Q: A serine in a loop of the toxin YoeB, just past two histidines and a leucine, marks the site facing this nanobody.

The YoeB target: MKITFVPNGWEDYVYWQTTDRKILKKINQLIDDITRDDPFTGIGKPEPLRHHLSGAWSRRINDEHRLVYLVSDDNLVILSARYHYDP

The starting binder: QVQLQESGGGLVQPGSSLRLSCAASGFTLGLILDAWVRQAPGKGPEWVSSILVENGETWYATSVKGRFSISRDNPSKTLYLQMNSLRPEDSAVYYCARLILPRGGPPKEYRGQGTQVTVSS

How are substitutions judged?

A: Structures and binding outcomes alike are computed, not measured. Numbering runs sequentially along each chain, without an antibody scheme.

Q: L52F/E54L in the binder's CDR2: keep or toss?

A: Toss; predicted binding worsens. Phe52 meets target Val6 as leucine did, while Leu54 loses the glutamate's contact with target Pro7. Either substitution could be responsible.

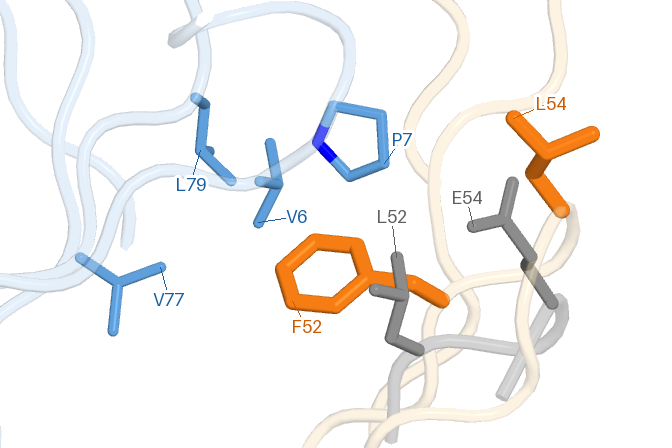
L52F/E54L near target Val6 and Pro7, with old side chains gray, new ones orange and target residues blue. Here and below, any dashes link polar atoms that lie close in one sampled model; the text follows the consensus of the predictions, so the two can differ.

Q: Is A97I, at the base of CDR3, stronger or weaker than the working design?

A: Weaker, as modelled. Alanine grazes target Leu53 and Ser54. Isoleucine rests against Leu53, and binder Glu57 gains a hydrogen bond to target Ser72. These gains don't explain the decline; Ala97 stays.

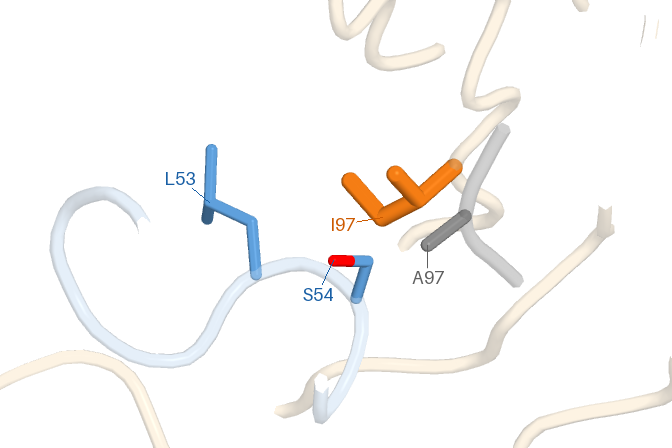
A97I beside target Leu53 and Ser54.

Q: How does S50Y/L99H affect affinity?

A: No discernible effect is predicted, so neither is adopted. In CDR2, Ser50 only brushes target Ser54 and Leu70; tyrosine hydrogen-bonds to the former's backbone and leans on the latter. In CDR3, position 99 trades target Leu49 for Leu53. The pose shifts and binder Leu101 and Glu109 lose contacts, perhaps cancelling the gains.

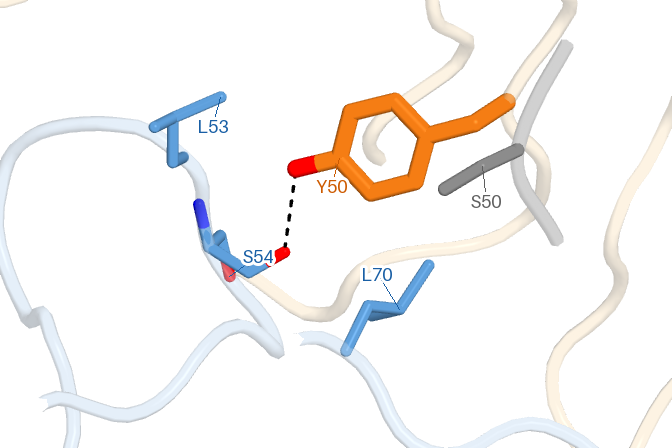
S50Y with target Leu53, Ser54 and Leu70.

Q: Keep or toss L101F, in CDR3?

A: Keep; predicted binding improves. Leucine reaches only target Leu79, whereas phenylalanine also meets Asn8, Val68 and Ser80. The broad, nonpolar ring probably covers this patch more fully.

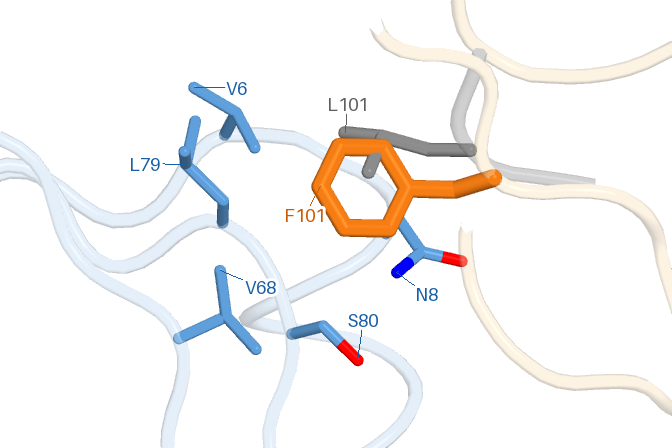
L101F among target Asn8, Val68, Leu79 and Ser80.

Q: Is L33H/F101Y stronger or weaker than that new working design?

A: Far weaker, by prediction. In CDR1, His33 keeps little of leucine's contact with target Leu79. Tyr101 loses target Val68, and hydrogen bonds rearrange elsewhere. Added polarity may suit this greasy patch poorly, though neither substitution is tested alone.

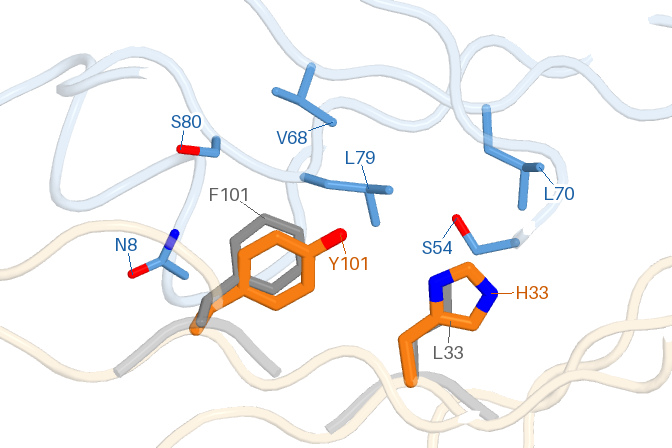
L33H/F101Y near target Ser54, Val68 and Leu79.

Q: What does G105A/E109Y, in CDR3, do to affinity?

A: Computed affinity increases, and both carry forward. Position 105 skims target Tyr83 either way. Glu109 contacts target Leu49 and Leu53 and hydrogen-bonds to Ser54; tyrosine instead lies against His52 and Leu53, hydrogen-bonding to the Leu53 backbone. The binder repositions, moving its Leu33 from target Leu79 to Leu70. Tyrosine's ring and hydroxyl plausibly suit this loop, but the gain belongs to the pair.

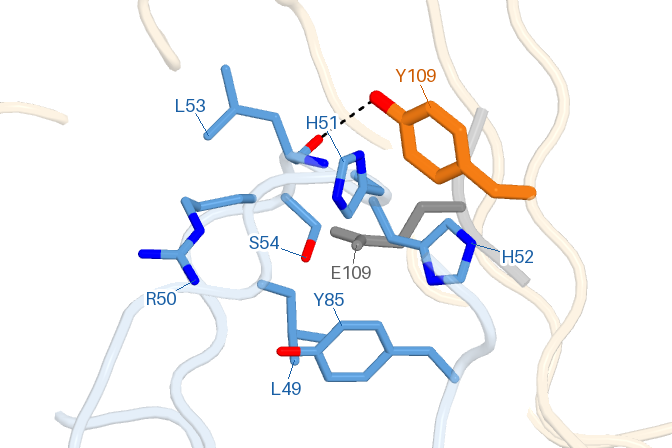
E109Y beside target His52, Leu53 and Ser54.

Q: E54Y/Y109V: keep or toss?

A: Either; predicted binding is about the same, so the working design stands. Tyr54 touches target Val6 and Pro7, as glutamate did. Val109 leaves target His52 and Leu53 for Tyr85, while binder Trp47 picks up His52, possibly compensating.

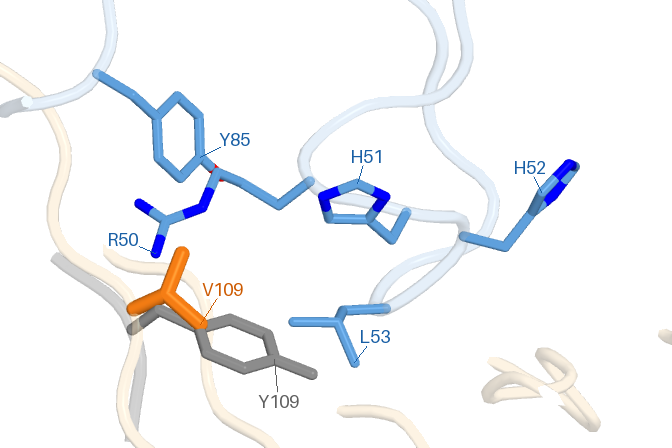
Y109V with target His52, Leu53 and Tyr85.

Q: Is F101L a stronger or weaker binder?

A: Much weaker in the prediction. Leucine retains target Leu79 and touches Asn8, but gives up Val68 and Ser80. This suggests that hydrophobicity alone cannot replace the ring's reach.

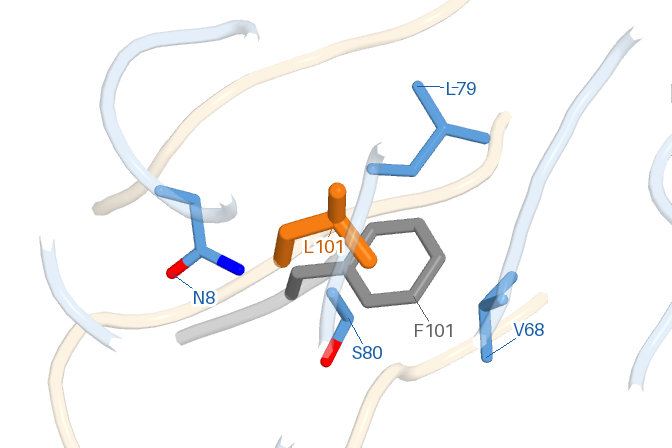
F101L among target Asn8, Val68, Leu79 and Ser80.

Q: What is the effect of L99A on affinity?

A: Predicted affinity decreases. Leu99 now rests on target His52, whereas alanine makes no lasting contact, presumably being too short. Binder Tyr109 also loses its hydrogen bond to the target backbone.

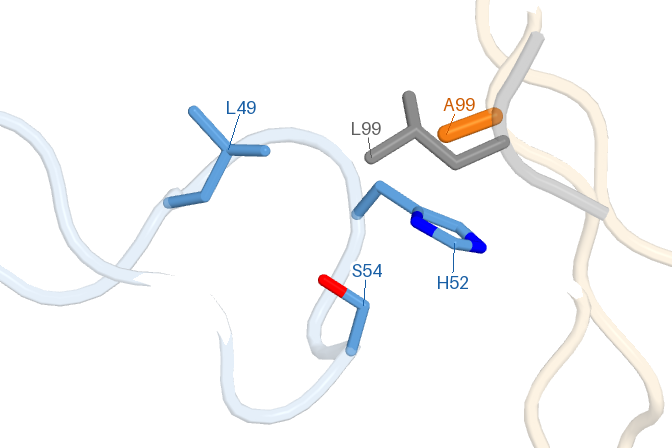
L99A near target Leu49, His52 and Ser54.

Q: Keep or toss L52W?

A: Toss; modelled binding worsens sharply. Leucine lightly touches target Val6 and Leu79, while tryptophan spreads across Val6, Pro7 and Asn8. The pose moves, and binder Leu31 and Leu33 lose hydrophobic contacts. The bulky ring may gain its place at CDR1's expense.

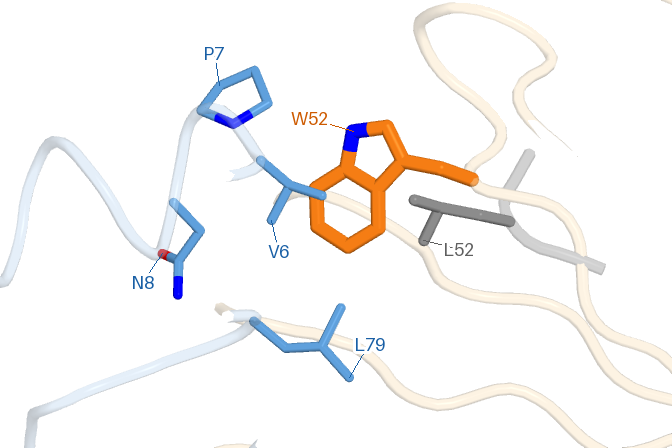
L52W with target Val6, Pro7, Asn8 and Leu79.

Q: Is E54D stronger or weaker?

A: Neither; it is predicted to be on par, and Glu54 stays. The shorter aspartate loses steady contact with target Val6 and Pro7, so those contacts apparently contribute little.

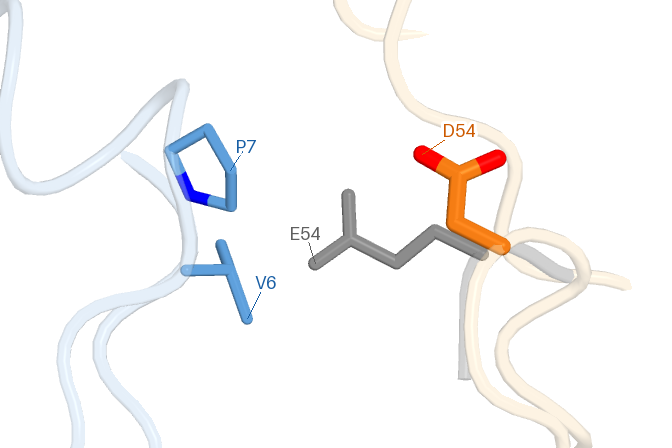
E54D beside target Val6 and Pro7.

Q: How does L31E, in CDR1, affect affinity?

A: Expected affinity increases, and Glu31 joins the working design. Leucine contacts target Val6, Asn8 and Leu79. Glutamate lies along Val6, Pro7 and Asn8 and hydrogen-bonds to the Asn8 backbone, an option leucine's side chain lacks and a plausible source of the gain. Elsewhere, binder Glu57 gains hydrogen bonds to target Ser72 and Asn75, while binder Lys65 loses its salt bridge to target Asp73.

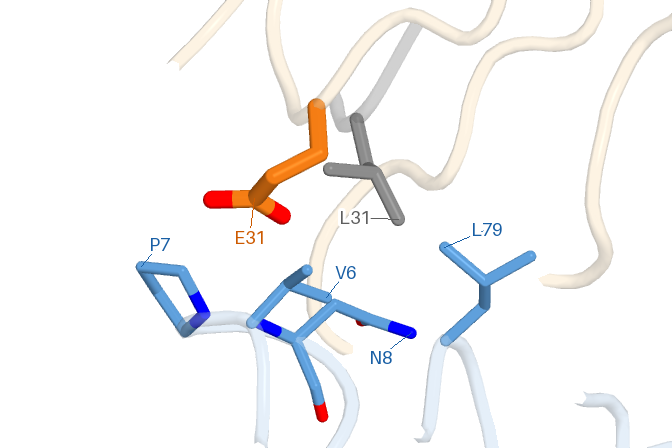
L31E with target Val6, Pro7, Asn8 and Leu79.

Q: With Glu31 in place, keep or toss F101L?

A: Toss; predicted binding again falls steeply. Phenylalanine here spans target Asn8, Leu79, Ser80 and Tyr85; leucine keeps only Asn8. Binder Glu31 also loses its hydrogen bond, so the ring may help seat CDR1.

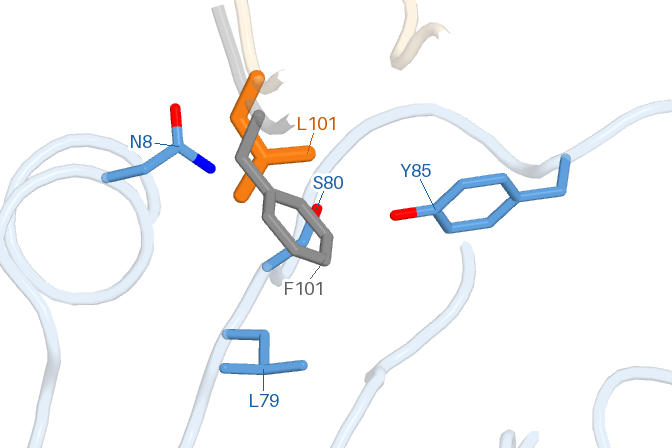
F101L among target Asn8, Leu79, Ser80 and Tyr85.

Q: Is L33Q/R103S stronger or weaker?

A: Far weaker, as computed. In the working design, Leu33 meets target Leu70, and CDR3's Arg103 lies against target Pro7, Asn8 and Glu11. The variant cannot be placed reliably, so its contacts offer no explanation.

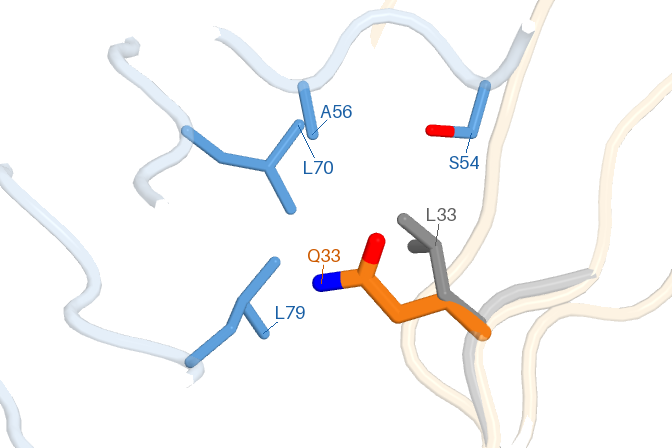
L33Q laid onto the earlier design's pose, near target Leu70 and Leu79.

Q: What happens to affinity with L99Y/R103E?

A: It is predicted to drop greatly. Position 99 exchanges target His52 for Leu49, Leu53, Ser54 and Tyr85. Glu103 puts a negative charge near target Glu11, where arginine offered a positive one. Repulsion is plausible, but the tyrosine may contribute too.

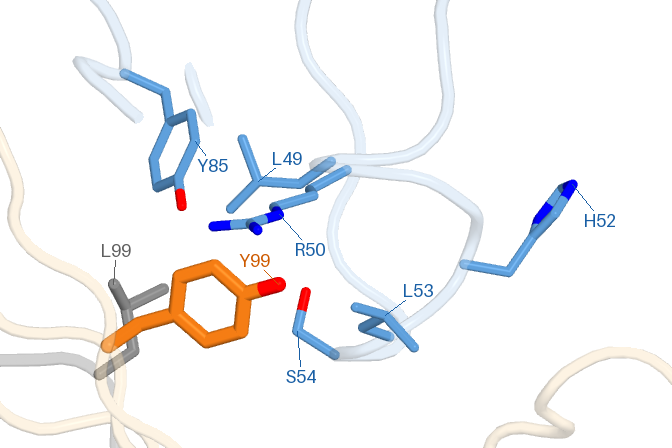
L99Y among target Leu49, His52, Leu53, Ser54 and Tyr85.

Q: Y109D: keep or toss?

A: Toss; computed binding worsens. Aspartate forms a salt bridge with target Arg50 and touches Tyr85, but surrenders tyrosine's hold on His52 and Leu53. Valine also lost that hold, without a net penalty when paired with E54Y, so the cost of taking a charge out of water may matter here.

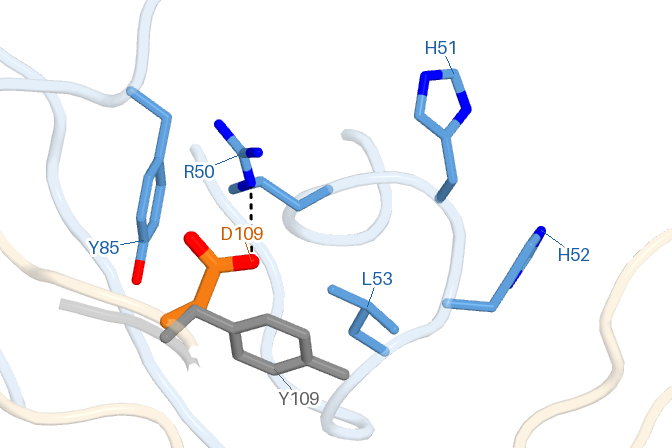
Y109D with target Arg50, His52, Leu53 and Tyr85.

Q: Which design is best overall?

A: The one carrying L31E/L101F/G105A/E109Y. It is predicted to bind far better than the start, with a confidently modelled interface.

Its sequence: QVQLQESGGGLVQPGSSLRLSCAASGFTLGEILDAWVRQAPGKGPEWVSSILVENGETWYATSVKGRFSISRDNPSKTLYLQMNSLRPEDSAVYYCARLIFPRGAPPKYYRGQGTQVTVSS

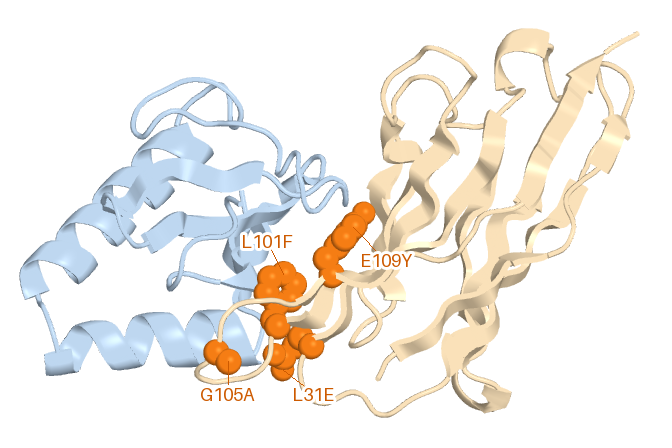
The final complex, with the target pale blue, the binder pale orange and side chains that differ from the start as orange spheres.

Q: What does this target want from a binder?

A: Most clearly, the predictions favor phenylalanine at binder position 101, over target Leu79 and Ser80. They also favor glutamate at 31, bonding to the target's Asn8 backbone, and leucine over alanine at 99, beside target His52. Tyrosine at 109 suits the target's His52 and Leu53, though its gain comes paired with Ala105. Support for nonpolar Leu33 and positive Arg103 in the binder rests on paired substitutions only. Binder Trp47 and Trp59 provide broad contact but go untested.

The predictions argue against extra bulk at binder positions 52 and 97, leucine at 101, aspartate at 109 and, tentatively, a negative charge facing target Glu11.